Q: The target is an acyl-CoA thioesterase from Halobacteria: MFTHTVTARFEDIDYAGRVFYGRLFNYVHVAEEEWFDEMGYPIPKLDEELGVLFPIAHAEGDFRGPIELGDDVEVQVGVDSIGTKSFDVRALAHNVTNGYEAFEIELTRVCLSTREPGTTVEIPDEFRTALEAHEWD

The starting minibinder, our first template, has 88 residues: SKLKVISFTVEKDGDSVEAKVIAEKATQLEDVDFALQEAQKRGWLGDKDRELVFTIVGEDTITTLPILYEKIGPDEVKISVDITIEVN

Folding the sequences together gives this model.
């Protein structure tokens, strides 16, 4: 698992004084980018060296409590499951300031070839091994 | 990094609304954020469950976003999105 902390900023806040749901998907996106960097597979490397990208085919979120200006949020990301041509990411966000689970987001990422556009391919073995090292318990 | 609306479908009575937007440059989760923000501006994310479909037309892509919005309680919602990208 990988953990990323974000502080809710004024630009994230809607008219109700809360971080809007759409922005919360972006908190997970930032955590994923940092996570891929940490595991040694930044997105450019996946494309340039392995000839693949992992677009999202499905996203879902359970939004259980507010995040307000100045709240600190801890986002944990990890692999939920690994298929032949796809994997699922589970993100769990804790509102540290207020002491509750703010949201849970699940993403399904599909392995596409950058060498044969529009083609789904199997996850390269070296990246599969890296994903297996970051599964949720 | 801003999306443009190229079409706007009048909300159907009840449960489904369609809209189309033009995306200049966005990641997939930025597209989801944009679609949800536009739905919020139009009052589509209130106290009722909703099925929304956004189509975002980029320079080389068409992204389709069917969104299911479920209002569970005062501070709890569920949102699911399918993301389909067609490359021209």
């Amino acid at each position: 698992m990988f953990t990323h902390t974000v502080t809710a900023r004024f630009e994230d806040i809607d008219y109700a004084g809360r971080v809007f749901y759409g922005r919360l998907f972006n908190y997970v996106h930032v955590a994923e980018e940092e996570w891929f960097d940490e595991m040694g597979y930044p997105i450019p490397k996946l494309d340039e060296e392995l000839g693949v990208l992992f677009p999202i085919a499905h996203a879902e979120g359970d939004f259980r409590g507010p995040i307000e200006l100045g709240d600190d949020v801890e986002v944990q990301v990890g692999v939920d499951s690994i298929g032949t041509k796809s994997f699922d990411v589970r993100a769990l966000a804790h509102n540290v300031t207020n002491g509750y689970e703010a949201f849970e987001i699940e993403l399904t990422r599909v392995c596409l070839s950058t060498r044969e556009p529009g083609t789904t391919v199997e996850i390269p073995d070296e990246f599969r091994t890296a994903l297996e090292a970051h599964e949720w318990d | 990094s801003k999306l443009k609306v190229i079409s706007f479908t009048v909300e159907k009575d009840g449960d489904s609304v369609e809209a189309k937007v033009i995306a200049e440059k966005a990641t997939q989760l930025e597209d989801v954020d944009f679609a949800l923000q536009e739905a919020q501006k139009r009052g589509w994310l209130g106290d009722k469950d909703r099925e929304l479909v956004f189509t975002i037309v980029g320079e080389d892509t068409i992204t389709t976003l069917p969104i299911l919005y479920e209002k569970i309680g005062p501070d709890e919602v569920k949102i699911s999105v399918d993301i389909t990208i067609e490359v021209n």

Where does it sit?

A: Its fifth strand pairs with the target strand running from A57 to F63, while its first helix lies against target F20, F25 and I56. All structures and changes in binding here are predicted, not measured.

Q: Binder loop residue L45 rests on target F20. Does L to Q at position 45 make a better or worse binder?

A: A far worse one, by prediction. No reliable pose emerges; a polar amide probably suits that aromatic ring less well than leucine.

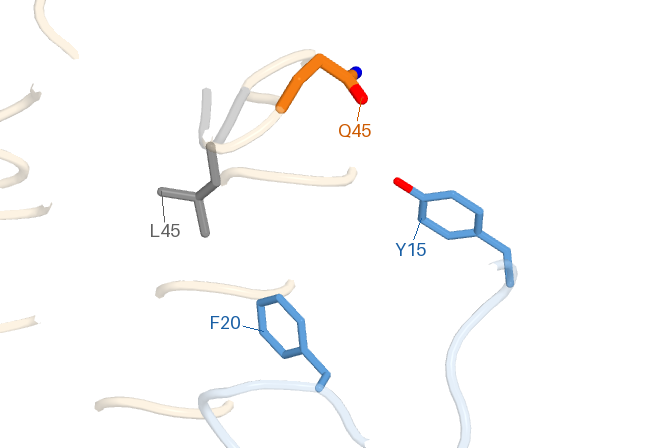
L to Q at position 45 near target Y15 and F20, with the old side chain gray, the new orange and target residues blue. The close-ups each come from a single predicted structure, whose polar contacts are dashed; the discussion ignores those that don't recur across predictions.

Q: Binder L29 touches target F25, H29, I56 and L107; binder V77 touches target Y21 and pairs with F63. What happens with L to I at position 29 and V to P at position 77?

A: Predicted binding drops sharply, with no dependable pose. Proline lacks a backbone NH and may disrupt strand pairing, though neither substitution is isolated.

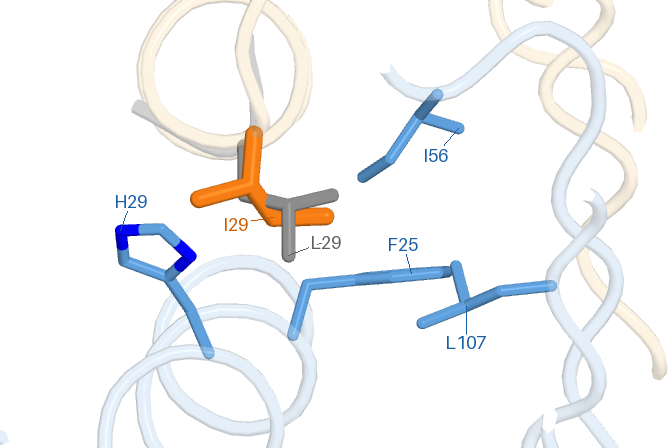
L to I at position 29, with target F25, H29, I56 and L107.

Q: Binder L29 and V32 share target F25, and binder S80 touches target E60. How do you rate L to Y at position 29, V to Q at position 32 and S to V at position 80?

A: Strongly negative for predicted affinity. The pose is uncertain, but extra bulk and polarity may spoil packing around target F25.

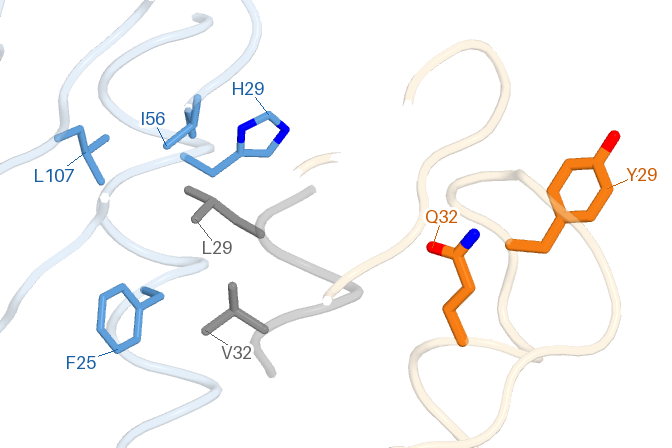
L to Y at position 29 and V to Q at position 32, around target F25 and I56.

Q: Binder Q40, on the helix, hydrogen-bonds to target Y15 and touches F20. Would Q to T at position 40 be an upgrade?

A: More of a wash in the predictions, so the template stays. Threonine keeps target F20 but loses the hydrogen bond. Binder L29 and L36 shed some packing, perhaps offset by binder L45 reaching target Y21.

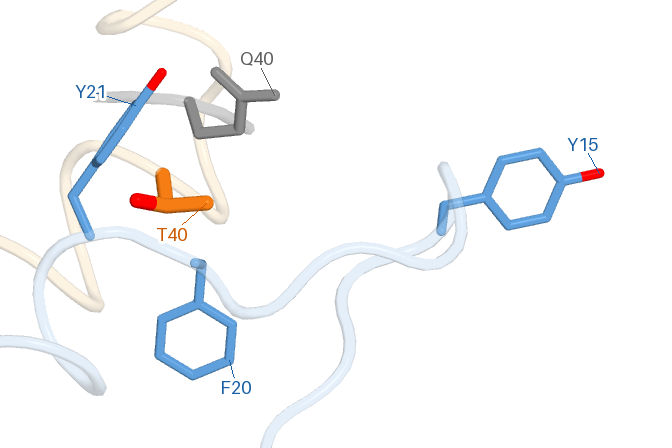
Q to T at position 40, with target Y15, F20 and Y21.

Q: Does replacing that same glutamine, Q to R at position 40, impair binding?

A: No, predicted binding improves, and this mutant becomes the template. Arginine touches target F20 without bonding to Y15. The contacts don't explain the gain, though attraction to nearby target D14 might contribute.

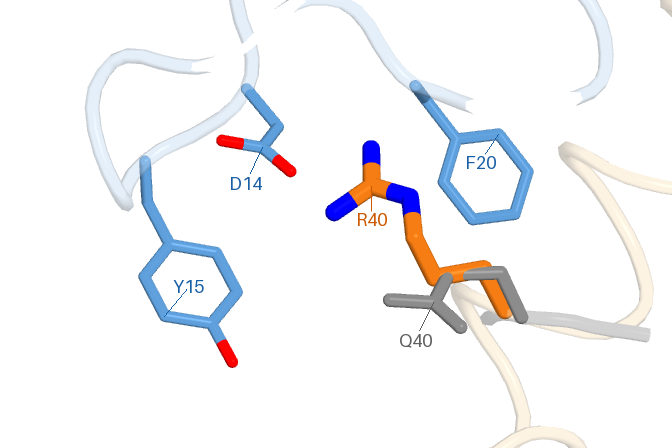
Q to R at position 40, with target D14, Y15 and F20.

Q: Binder R40 touches target F20, and binder V81 makes backbone hydrogen bonds to target H58 and A59. Is the binder better or worse with R to E at position 40 and V to P at position 81?

A: Predicted to be much worse, without a settled pose. Proline probably interrupts strand pairing, and glutamate may repel target D14.

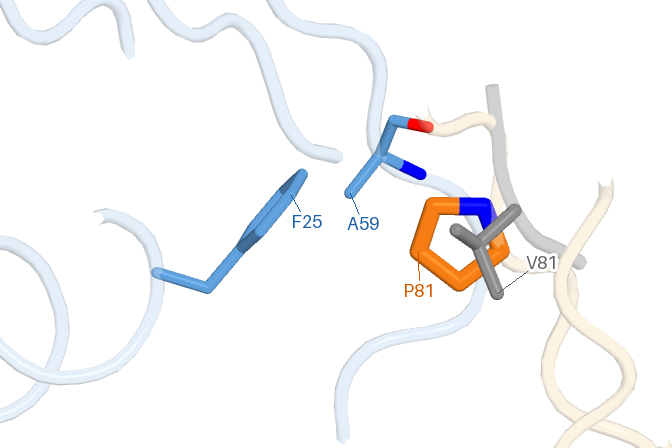
V to P at position 81, with target F25 and A59.

Q: Binder I6 and E51, on the first and third strands, make no lasting target contact. What happens with I to T at position 6 and E to K at position 51?

A: Binding is expected to go down. Neither new residue engages the target, but binder Q28 loses target I56 and binder T27 loses target H29, while binder I83 gains packing on target A57. The effect looks indirect.

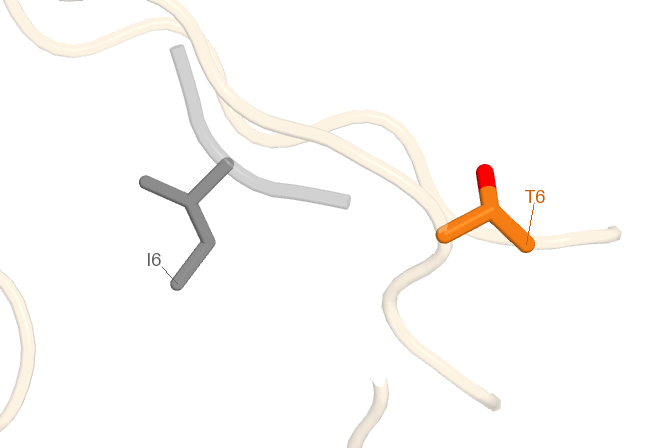
I to T at position 6, with no target residue nearby.

Q: Binder Q28 touches target P55 and bonds to I56's backbone; binder L36 covers target F20, G22 and F25; binder S80 grazes the target strand. How do you rate Q to L at position 28, L to N at position 36 and S to F at position 80?

A: Heavily negative, as modelled, with no trustworthy pose. Leucine cannot make glutamine's side-chain hydrogen bond, and asparagine offers less nonpolar surface; either could matter.

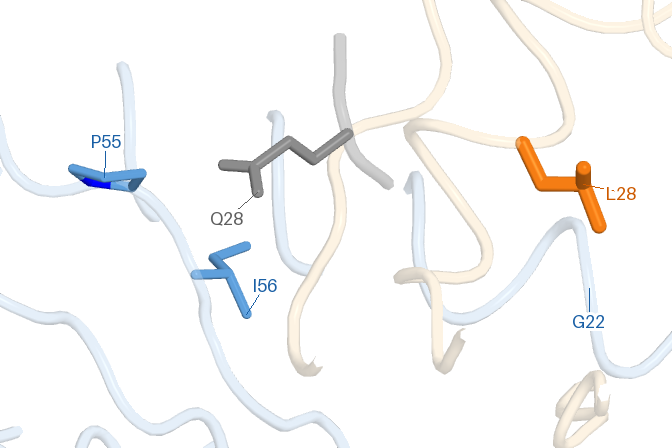
Q to L at position 28, with target G22, P55 and I56.

Q: Binder D31, on the helix, and E51 and L52, on the third strand, lack stable target contacts. Would D to M at position 31, E to K at position 51 and L to F at position 52 be an upgrade?

A: Yes, a predicted upgrade, and the new template. None gains a target contact, and binder T27 and I79 lose packing on target H29 and F25 respectively, so the interface offers no explanation.

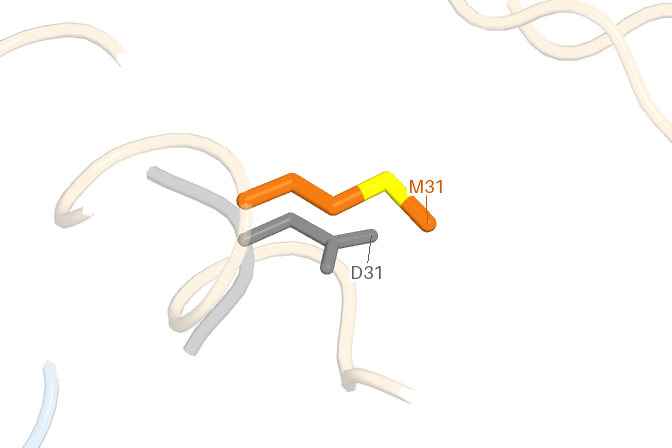
D to M at position 31, with no target residue nearby.

Q: Binder E11, in a loop, and I62, on the fourth strand, also lack steady target contacts. Do E to D at position 11 and I to R at position 62 impair binding?

A: No, computed binding improves, and both join the template. Neither engages the target, leaving the cause unclear.

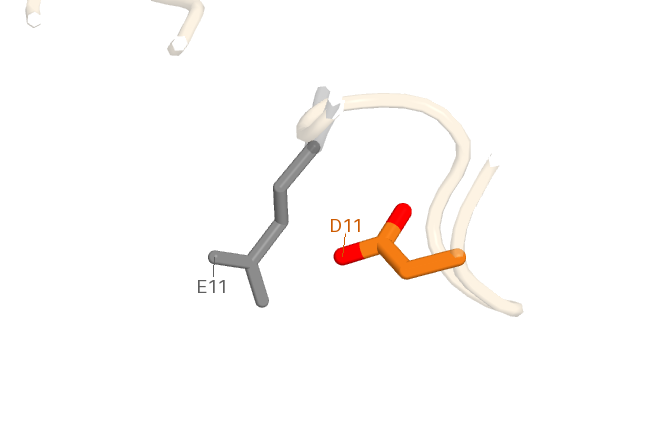
E to D at position 11, with no target residue nearby.

Q: Binder K78 now salt-bridges target E60; binder I79 touches target Y21 and F63 and pairs with G61. Better or worse with K to D at position 78 and I to L at position 79?

A: Far worse in prediction, with no convincing pose. Aspartate may repel target E60 and D62, and leucine may suit the strand less than beta-branched isoleucine.

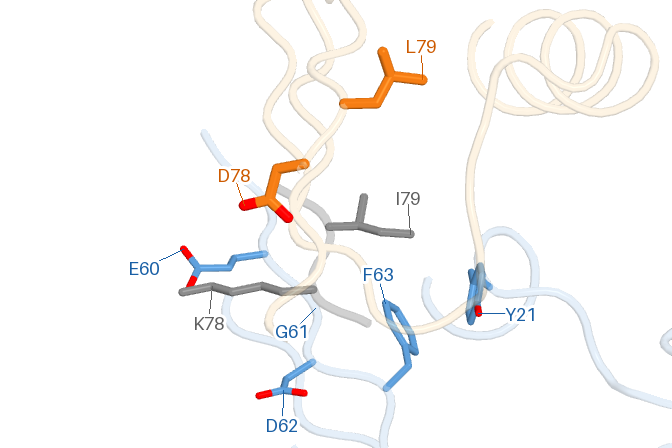
K to D at position 78 and I to L at position 79, with target Y21 and E60 through F63.

Q: Binder Q28 bonds to target I56, binder D33 touches target G22, and binder I79 meets target Y21 and F63. What happens with Q to M at position 28, D to Y at position 33 and I to H at position 79?

A: Modelled binding falls steeply, and the pose is unresolved. Losing glutamine's hydrogen bond or burying a polar histidine could be responsible.

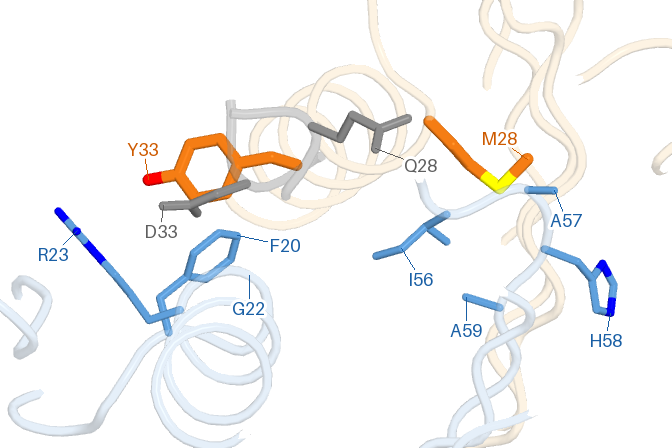
D to Y at position 33 and Q to M at position 28, near target G22, R23 and I56.

Q: Binder D33 touches target G22, binder E76 salt-bridges target R64 beside acidic D62, and binder K78 salt-bridges target E60. How do you rate D to F at position 33, E to H at position 76 and K to N at position 78?

A: Null for predicted affinity; the template stays. Phenylalanine touches target F20, G22 and R23. Histidine hydrogen-bonds to target D62, and asparagine to target E60, G61 and D62. These contacts, plus a bridge from binder D75 to target R18, may balance the lost salt bridges.

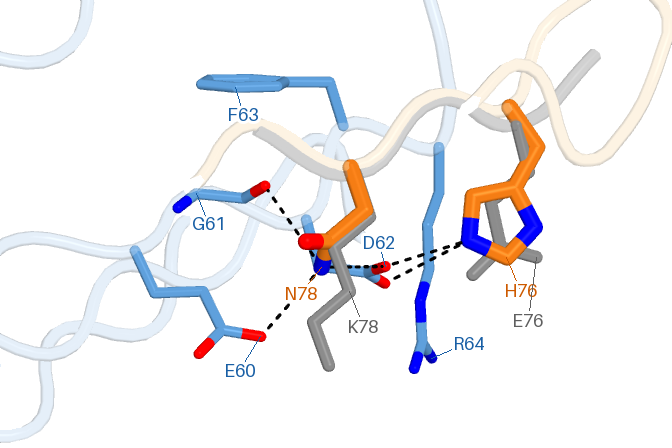
K to N at position 78 and E to H at position 76, with target E60 through R64.

Q: Binder R40 now salt-bridges target D14 and touches F20, while binder K51 has no steady target partner. Would R to Q at position 40 and K to E at position 51 be an upgrade?

A: No, a predicted wash, and neither is kept. Glutamine retains target F20 without the salt bridge. Arginine's earlier advantage may depend on context, or the second substitution may mask its loss.

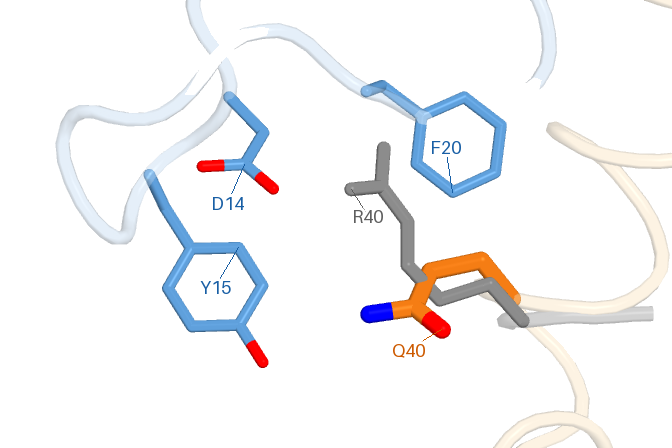
R to Q at position 40, with target D14, Y15 and F20.

Q: Binder loop residue T27 brushes target H29, and binder V77 rests on target Y21. Do T to S at position 27 and V to T at position 77 impair binding?

A: No, modelled binding is left intact, and the template stands. Serine hydrogen-bonds to target H29 and threonine to target Y21. Threonine's valine-like shape probably preserves the packing and the pairing with target F63.

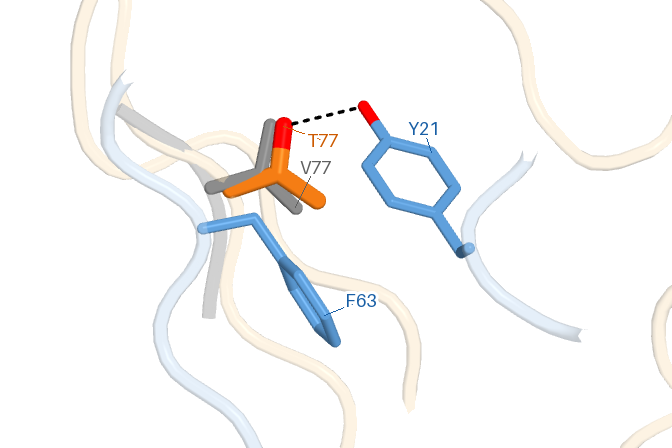
V to T at position 77, with target Y21 and F63.

Q: Binder L29 nestles among target F25, H29, I56 and L107, binder D33 against target G22, and binder I79 against target Y21 and F63. Better or worse with L to S at position 29, D to Q at position 33 and I to V at position 79?

A: Worse, as computed. Serine bonds to target N26 but loses I56 and L107. Glutamine adds target R23 and valine keeps isoleucine's contacts, so the missing leucine is the likeliest cause.

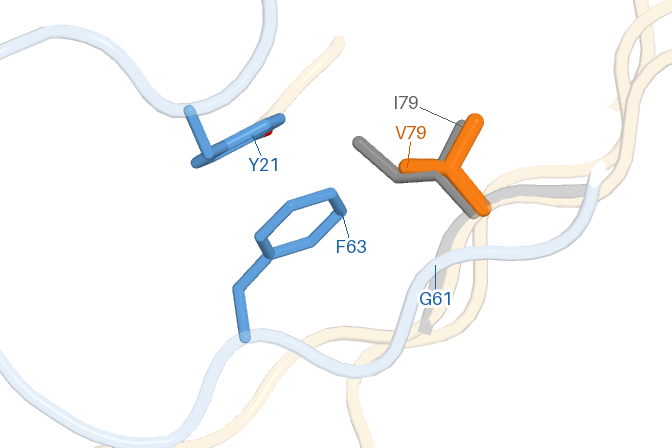
I to V at position 79, with target Y21, G61 and F63.

Q: Binder S80 only skims target H58, A59 and E60. What happens with S to E at position 80?

A: Predicted binding goes down. Glutamate lies against target E60, and binder K78 loses its packing there. Repulsion between the acids is the probable reason.

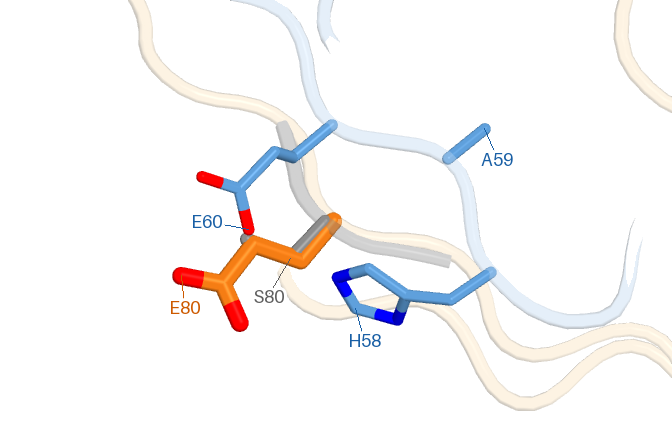
S to E at position 80, with target H58, A59 and E60.

Q: Binder Q28 bonds to target I56's backbone, and binder L36 covers target F20, G22 and F25. How do you rate Q to Y at position 28 and L to V at position 36?

A: Negative for expected affinity. Tyrosine touches target P55 and I56 without the hydrogen bond, while the shorter valine trades target F25 for Y21. Either loss could account for it.

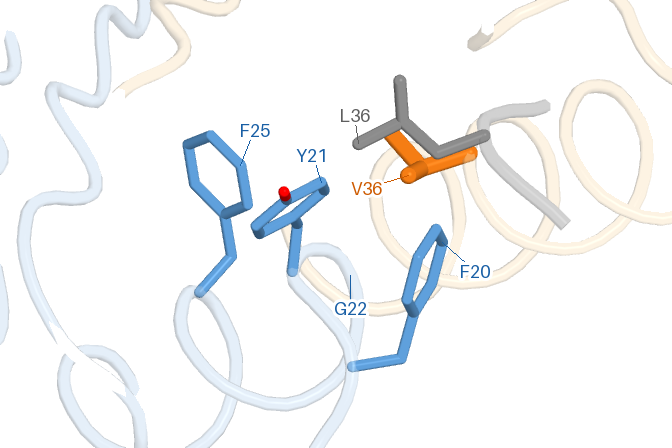
L to V at position 36, with target F20, Y21, G22 and F25.

Q: Which design is best overall?

A: The template carrying binder D11, M31, R40, K51, F52 and R62, predicted to bind far better than the start: SKLKVISFTVDKDGDSVEAKVIAEKATQLEMVDFALQEARKRGWLGDKDRKFVFTIVGEDTRTTLPILYEKIGPDEVKISVDITIEVN

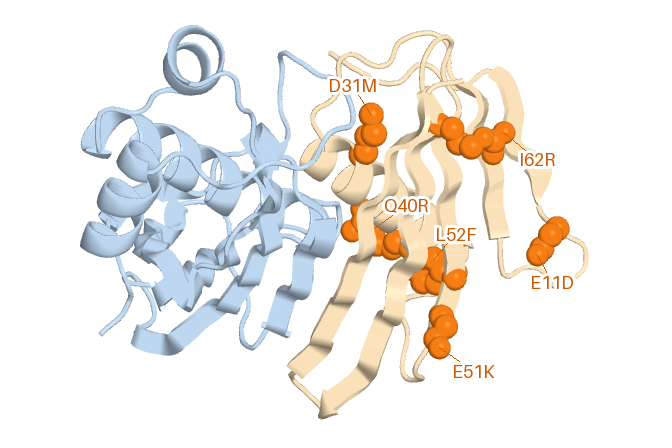
The final complex, target pale blue and binder pale orange, with substituted side chains as orange spheres.

Q: What does this target want from a binder?

A: The predictions favor a strand paired through binder positions 77, 79, 81 and 83, with beta-branched side chains at 77 and 79 against target Y21. Lysine or a neutral hydrogen-bonding residue at binder 78, and small serine at 80, suit the target's acidic E60 and D62.

On the binder helix, they favor glutamine at 28 for its hydrogen bond, and aliphatic L29, V32 and L36 around target F25. Binder L45 and R40 cover target F20, although arginine's advantage is not consistent. The other gains come from grouped substitutions outside the interface and remain unexplained.

They disfavor proline in the pairing strand, acids at binder 78 or 80, and polar replacements for the interface leucines. Of these, only glutamine at 45 and glutamate at 80 appear alone; the rest is inferred from combined substitutions.